Tuning a minibinder against a BolA family regulator

The target is a bacterial BolA family transcriptional regulator, and the binder is a 79-residue minibinder. All structures and outcomes here are computed, with no experimental confirmation.

Target sequence: MNPAVSSQIEQILSQSLQATLVQVEDESHRHAGHRGRQDPLSQGGHFNVQVVSPQFAAKPLLQRHRLVYTALDKLMGREIHALSIHAHTPEEWQQRSERD

Starting design: QPPRSRWEIYVEPEPRFVFRFELRREGRLLATLPIEAPADASEAEQERVYSTIVEGRLTAEELAAFARARGFRARLRPQ

In silico complex, binder last:
Amino acid sequence: MNPAVSSQIEQILSQSLQATLVQVEDESHRHAGHRGRQDPLSQGGHFNVQVVSPQFAAKPLLQRHRLVYTALDKLMGREIHALSIHAHTPEEWQQRSERD
Amino acid sequence: QPPRSRWEIYVEPEPRFVFRFELRREGRLLATLPIEAPADASEAEQERVYSTIVEGRLTAEELAAFARARGFRARLRPQ
Repeated sequence: MNPAVSSQIEQILSQSLQATLVQVEDESHRHAGHRGRQDPLSQGGHFNVQVVSPQFAAKPLLQRHRLVYTALDKLMGREIHALSIHAHTPEEWQQRSERD
Repeated sequence: QPPRSRWEIYVEPEPRFVFRFELRREGRLLATLPIEAPADASEAEQERVYSTIVEGRLTAEELAAFARARGFRARLRPQ
């Protein structure tokens, strides 16, 4: 039984990045590229990912995103057509919550 | 309300800086911007170009010119 792609992304990021929080939203239905109209052979989806991990500490944006892309390598270009990534350290995440 | 456009990141698996960014407005694809770093691009230049695109402060044409001025291959492809 193959779990939903969003669940696979969550599992992989939690394990590979030792993430303390992973939230995945499948946004495939919002994009004008409905599979049959723009790319009928594409089966990949669009995902918005929020990930909190200590492995992002002291890393600039591209390095953080590359950790995510590398962890998801087996899904990229197949189940995943596009990602929007929000990558935070636990410290950054906590500071966001305390300002609410 | 004015239309809102932003870059969404679309990445093919690559060992180096090769990205295909898509500009969308309310889910509709307006343009794509494939970008490739030169082989000798420093990590700092890669970070600067990537973050500038993701921040979404420049127009698509400005982003393409910005990347090319730094030696990246970038060709804006409108929809």

The binder's first strand lies along a target strand. Binder I9 makes a backbone hydrogen bond with target L83, while binder Y10 rests on target H46 and A82. Nearby is a target helix, whose L62 and Y69 are covered by binder V11, F17 and F19 between them.

From the binder's own helix, E47 hydrogen-bonds to the backbone of target L61, L62 and Q63, Q46 bonds to target R66, and V54 touches target L61. Binder Y50 nestles against target L61, L62 and H65 and hydrogen-bonds to target H65 and Y69. Each round alters the best binder so far, called the reference.

Round 1. Here's the deal with V to M at position 11 plus G to H at position 27: predicted binding is worse. The methionine keeps target Y69 and reaches R66, while the loop histidine lies against target R30 and H31, hydrogen-bonding to the latter. The pose shifts, and the added contacts do not explain the loss. Neither substitution is kept.

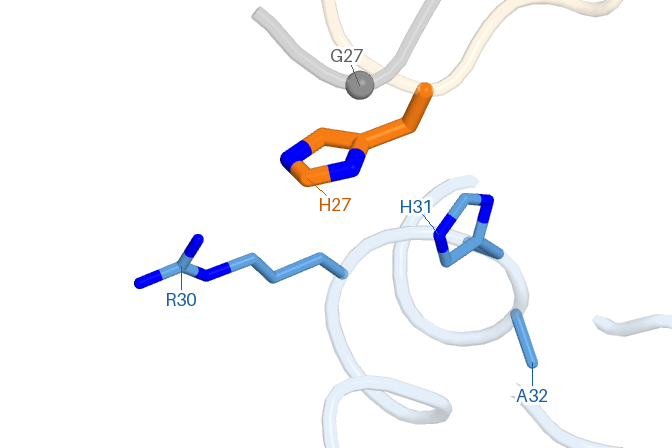
G to H at position 27 near target R30, H31 and A32, with the old side chain gray, the new one orange and target residues blue. The close-ups each come from a single predicted structure, whose polar contacts are dashed; the description keeps to bonds found in a majority of the models.

Round 2. The variant with E to R at position 12 probably binds better, according to the prediction. The glutamate only grazes target G77, whereas arginine lies against target H81 and hydrogen-bonds to it. Its longer reach and hydrogen-bond donors may suit this target loop. This variant becomes the reference.

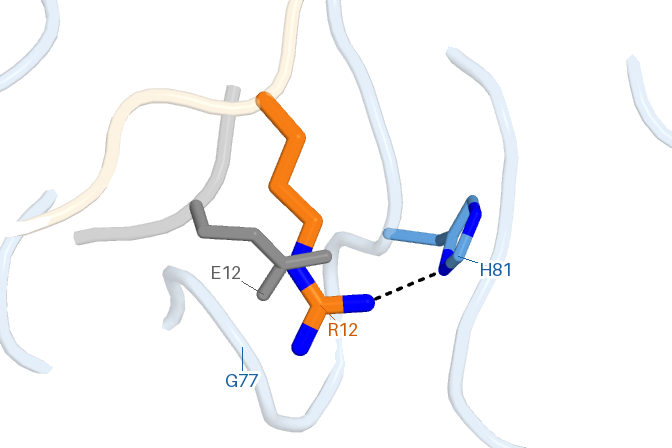
E to R at position 12 near target G77 and H81, with the old binder laid onto the new pose.

Round 3. Consider R to W at position 12 with G to R at position 27, which together worsen predicted binding. Tryptophan still touches target H81 but loses the hydrogen bond. Binder position 27 trades a backbone bond to target H31 for a salt bridge with target E27. Either exchange could be responsible, and the reference stands.

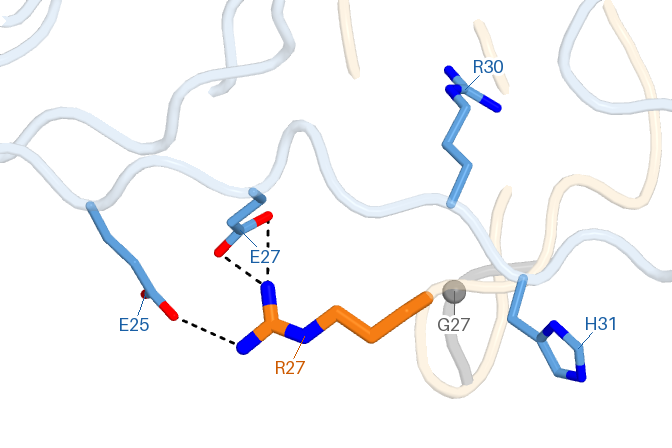
G to R at position 27 near target E25, E27, R30 and H31.

Round 4. With F to G at position 19 and G to Y at position 27, modelled binding falls far below the reference. No reliable pose emerges, so new contacts cannot be read. Glycine removes the ring covering target L62 and Y69 and may loosen the binder's second strand, while tyrosine may strain the loop. Both are dropped.

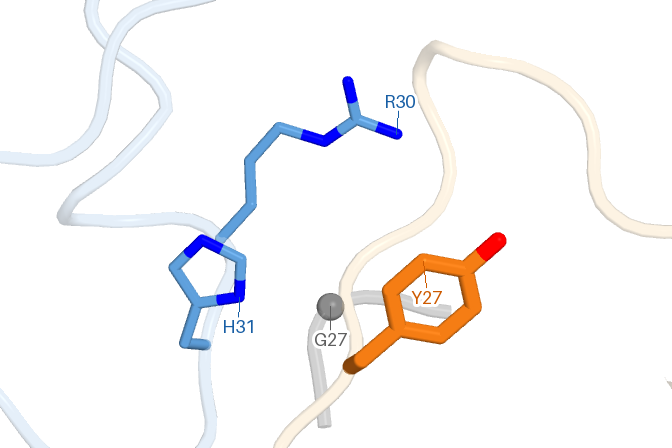
G to Y at position 27 near target R30 and H31, with the variant laid onto the earlier design's pose.

Round 5. Computed for F to V at position 17 with Y to F at position 50: much weaker binding. Binder F17 by now only brushes target R66, and valine makes no lasting contact. Binder F50 still sits against target L61, L62 and H65 but lacks the hydroxyl for bonding to H65 and Y69. That loss seems the likelier cause, though it is not isolated. The reference stays.

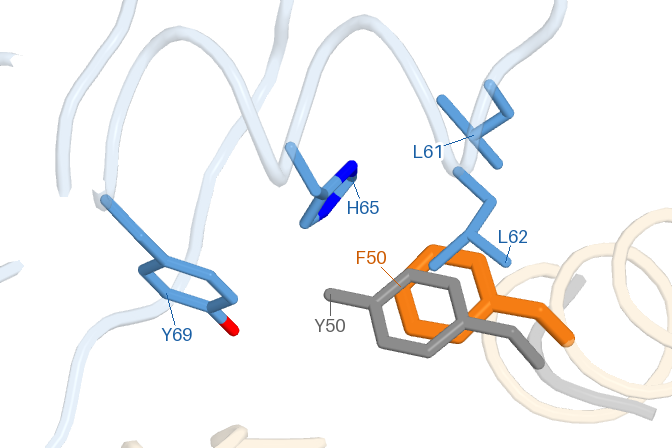
Y to F at position 50 among target L61, L62, H65 and Y69.

Round 6. Here's the deal with Q to V at position 46 plus Y to V at position 50: binding is predicted to be far worse. The variant has no dependable pose and is dropped. Valine's side chain cannot supply the former hydrogen bonds to target R66, H65 and Y69, and its branching may also unsettle the binder helix.

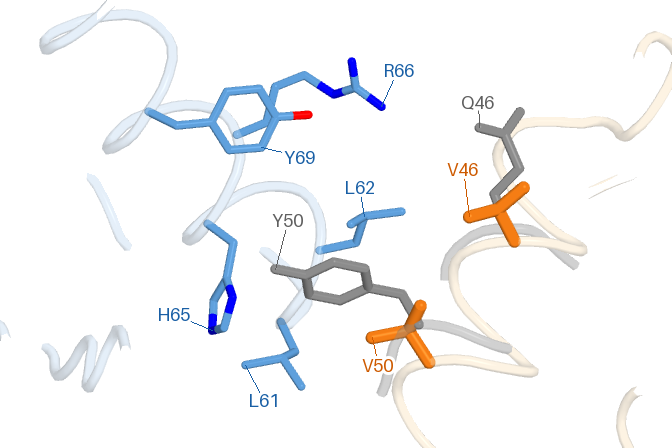
Y to V at position 50 and Q to V at position 46 near target L61, L62, H65, R66 and Y69.

Round 7. The variant with Y to F at position 10 and E to L at position 14 is expected to bind better. The pose shifts, and binder F10 keeps the tyrosine's contacts with target H46, A82, L83 and S84 while adding E27. Shedding the hydroxyl may let the ring settle more snugly. Neither residue at binder position 14 steadily touches the target, but an indirect contribution remains possible. Both substitutions join the reference.

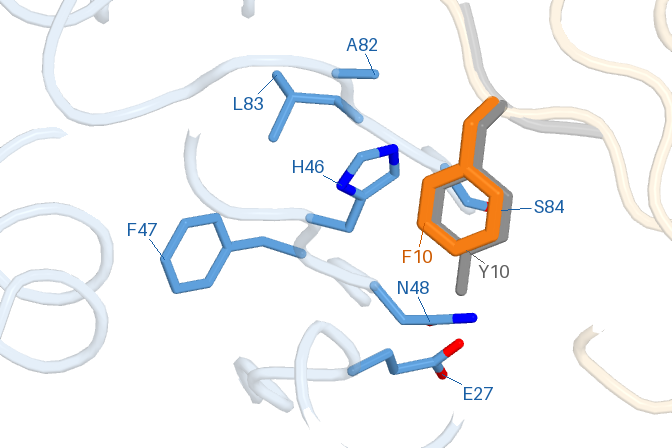
Y to F at position 10 near target E27, H46, A82, L83 and S84.

Round 8. Consider I to E at position 9 with E to R at position 22, which sharply worsen modelled binding. In the reference, binder I9 has a backbone hydrogen bond to target S84, and binder E22 bonds to target H46 and H81. The new glutamate merely rests on target A82, and the arginine skims target H81. As the pose moves, binder F17 gains target L62, but binder F10 loses much of its packing, suggesting a displaced strand. Neither is kept.

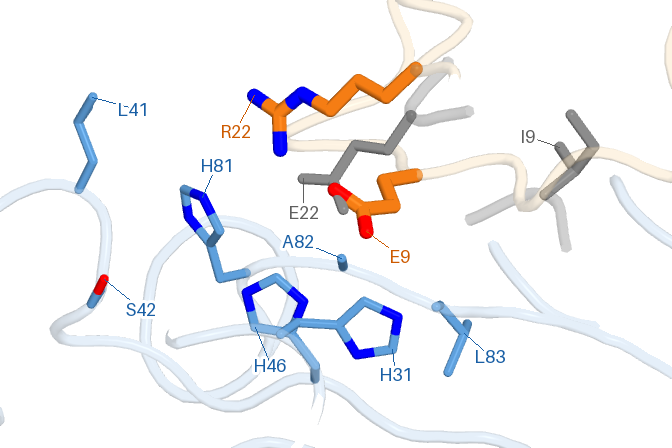
E to R at position 22 and I to E at position 9 near target H46, H81, A82 and L83.

Round 9. With Q to V at position 79, predicted binding parallels the reference. This is the binder's C-terminal residue, and neither side chain holds a target contact, which probably explains the indifference. The glutamine stays.

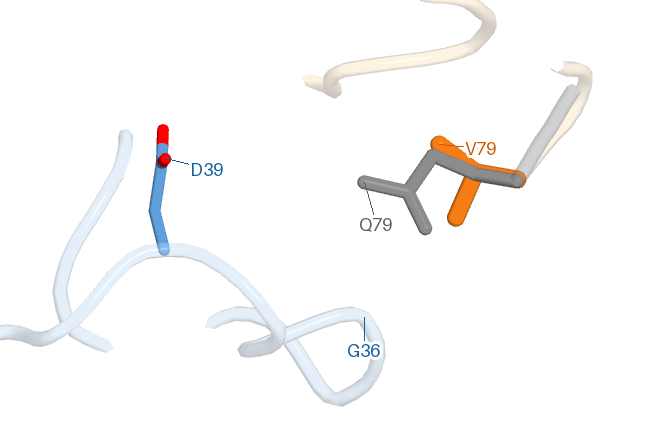
Q to V at position 79, shown with target G36 and D39.

Round 10. Computed for I to Q at position 9 with Q to N at position 79: far weaker binding. The binder's terminus remains uninvolved, which points to position 9. Glutamine there only grazes target L83, S84 and I85. The pose shifts, and the backbone bonds from binder position 9 to target S84 and from binder V11 to target L83 disappear. Isoleucine favors strands and may hold this edge in register. The reference stands.

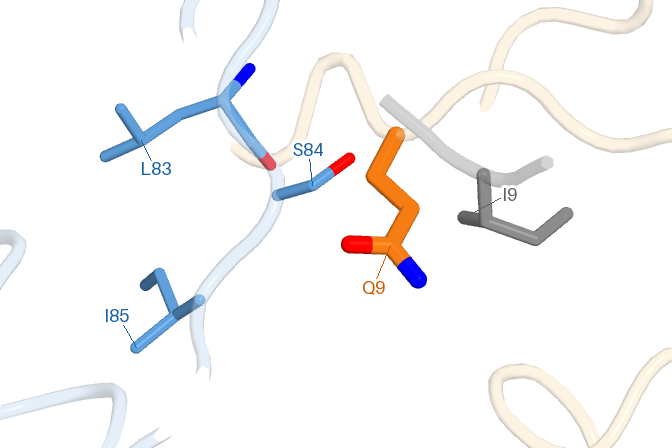
I to Q at position 9 beside target L83, S84 and I85.

Round 11. Here's the deal with Y to R at position 50: modelled binding is far worse. No trustworthy pose results. A flexible, charged chain presumably makes a poor replacement for a ring that both covers target L61 and L62 and bonds to target H65 and Y69. The tyrosine stays.

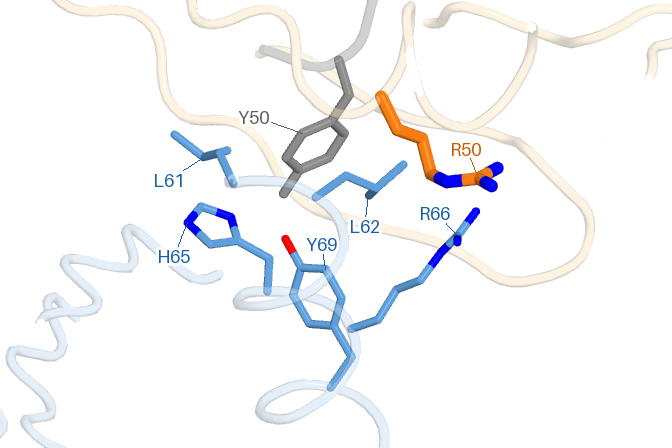
Y to R at position 50 near target L61, L62, H65 and Y69, with the variant laid onto the earlier design's pose.

Round 12. The variant with E to K at position 22 and R to Y at position 24 probably binds far worse, going by the prediction. Both original residues hydrogen-bond to target H46, and neither replacement does. Lysine bonds to target H81 and forms a salt bridge with target D39, while tyrosine leans on target H31 and H46. These contacts apparently cannot offset a shifted pose that loosens binder I9 and F10. Both are dropped.

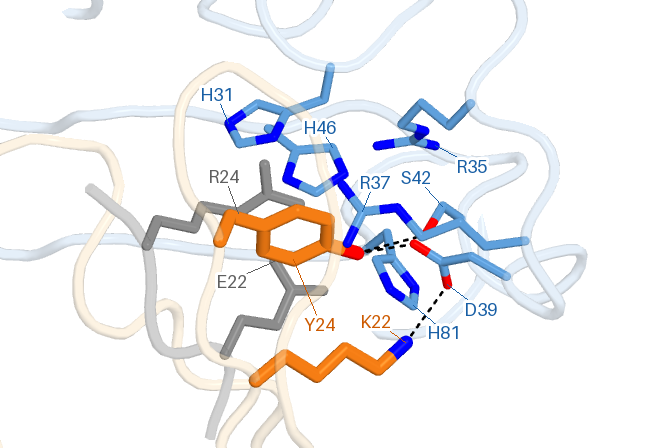
R to Y at position 24 and E to K at position 22 near target H31, D39, H46 and H81.

Round 13. Consider V to W at position 11 with E to S at position 22, which greatly weaken predicted binding. Tryptophan retains target Y69 but loses the backbone bond to target L83, and serine loses both target histidines, H46 and H81. Binder I9 and F10 again shed contacts as the pose moves. Added bulk, shortened reach or both could be responsible. The reference stays.

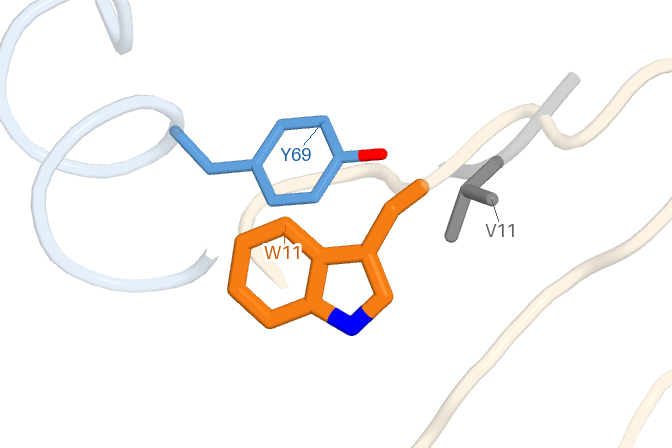
V to W at position 11 beside target Y69, with the old binder laid onto the new pose.

Round 14. With P to E at position 13 and Q to F at position 46, computed binding badly underperforms the reference. Glutamate gives up proline's packing against target Y69 and M76, and phenylalanine swaps the bond to target R66 for contact with target L62. In the altered pose, binder F19 and Y50 also let go of target Y69, so a poorer hold on that helix may be the cause. Neither is kept.

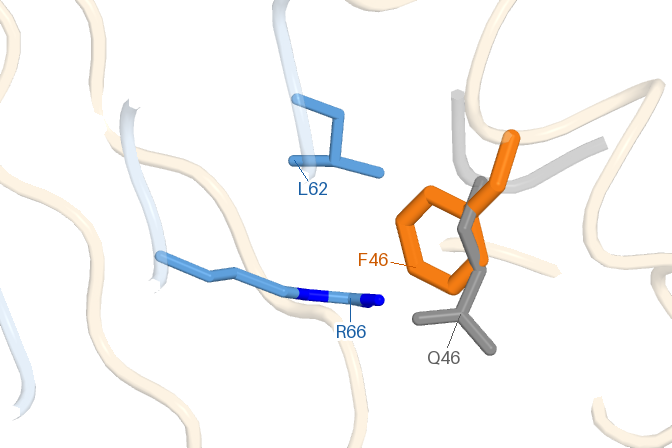
Q to F at position 46 near target L62 and R66.

Round 15. Computed for R to E at position 12 with R to F at position 24: weaker binding. Glutamate scarcely reaches target H81 and A82, and phenylalanine replaces a hydrogen bond to target H46 with packing against H31 and H46. Binder E8 also comes near the like-charged target E27. Undoing round 2 plausibly contributes, though position 24 may too. Both arginines stay.

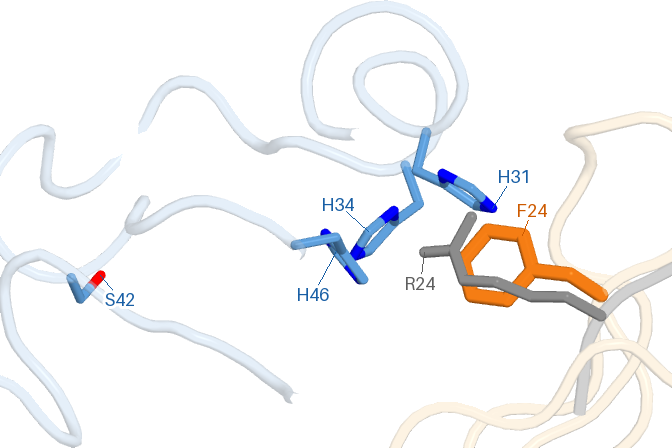
R to F at position 24 near target H31, H34, S42 and H46.

Round 16. Here's the deal with F to N at position 19: predicted binding is about the same. Asparagine gives up the contacts with target L62 and Y69, so that packing looks dispensable. Round 4 may therefore owe more to glycine's flexibility or to the loop tyrosine. The reference keeps F19.

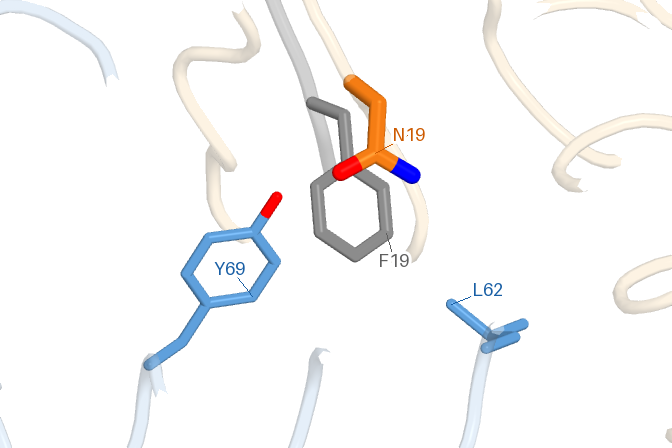
F to N at position 19 near target L62 and Y69.

Round 17. The variant with E to G at position 22 is expected to bind far worse. The bonds to target H46 and H81 vanish and the pose shifts. Binder F17 gains target L62, but binder I9 loses target S84, and binder F10 loses both L83 and S84. The side chain at position 22 thus seems to brace the strand pairing. The glutamate stays.

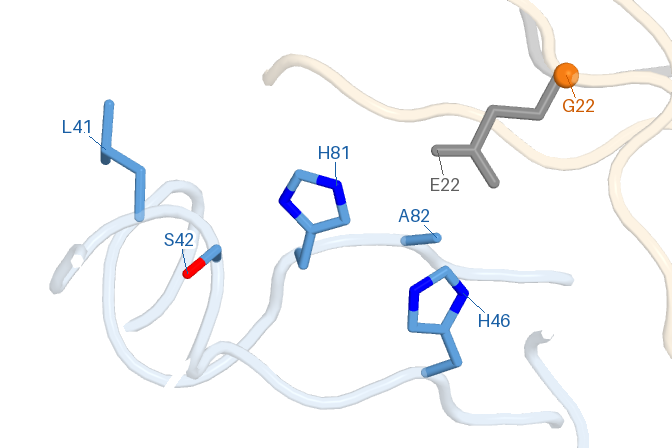
E to G at position 22 near target L41, H46, H81 and A82.

Round 18. Consider E to Y at position 22, which leaves modelled binding about unchanged. Tyrosine keeps a hydrogen bond to target H81 and lies against target L41, H81 and A82 instead of H46. Binder R24 switches from target H46 to a salt bridge with target E27, and binder F19 loses its packing. Negative charge at position 22 therefore appears optional. The reference stands.

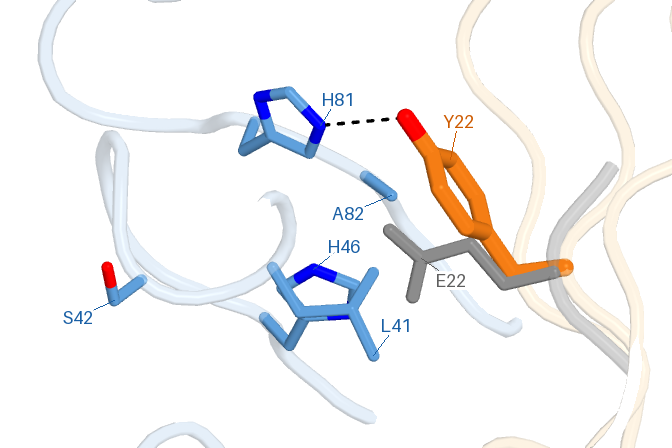
E to Y at position 22 near target L41, H46, H81 and A82.

The best design comes from round 7 and is predicted to bind far better than the start. It carries Y to F at position 10, E to R at position 12 and E to L at position 14.

Final design: QPPRSRWEIFVRPLPRFVFRFELRREGRLLATLPIEAPADASEAEQERVYSTIVEGRLTAEELAAFARARGFRARLRPQ

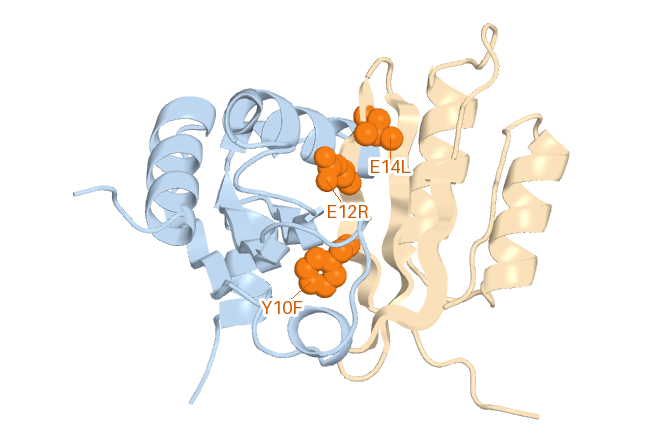
The final complex, with the target pale blue, the binder pale orange and side chains that differ from the start as orange spheres.

The predictions favor a binder strand paired with target L83 and S84. Along it, they favor strand-forming I9 and V11, phenylalanine at position 10 (tested only alongside L14), and arginine at position 12 to reach target H81. Binder position 22 seems to need a side chain that both packs and hydrogen-bonds near target H81, as glutamate and tyrosine do.

Against the target helix, they favor binder Y50, apparently for both ring and hydroxyl. Binder P13, E43, Q46, E47 and V54 add contacts there, though none is tested alone. Binder positions 19 and 79 tolerate asparagine and valine respectively.

The clearest things to avoid in the binder are glycine at position 22 and arginine at position 50. Paired substitutions also caution against polar residues at position 9, bulk at position 11, positive charge at position 22, aromatics at position 24 and replacing G27. Extra contacts bring no predicted gain when the strand pairing is lost.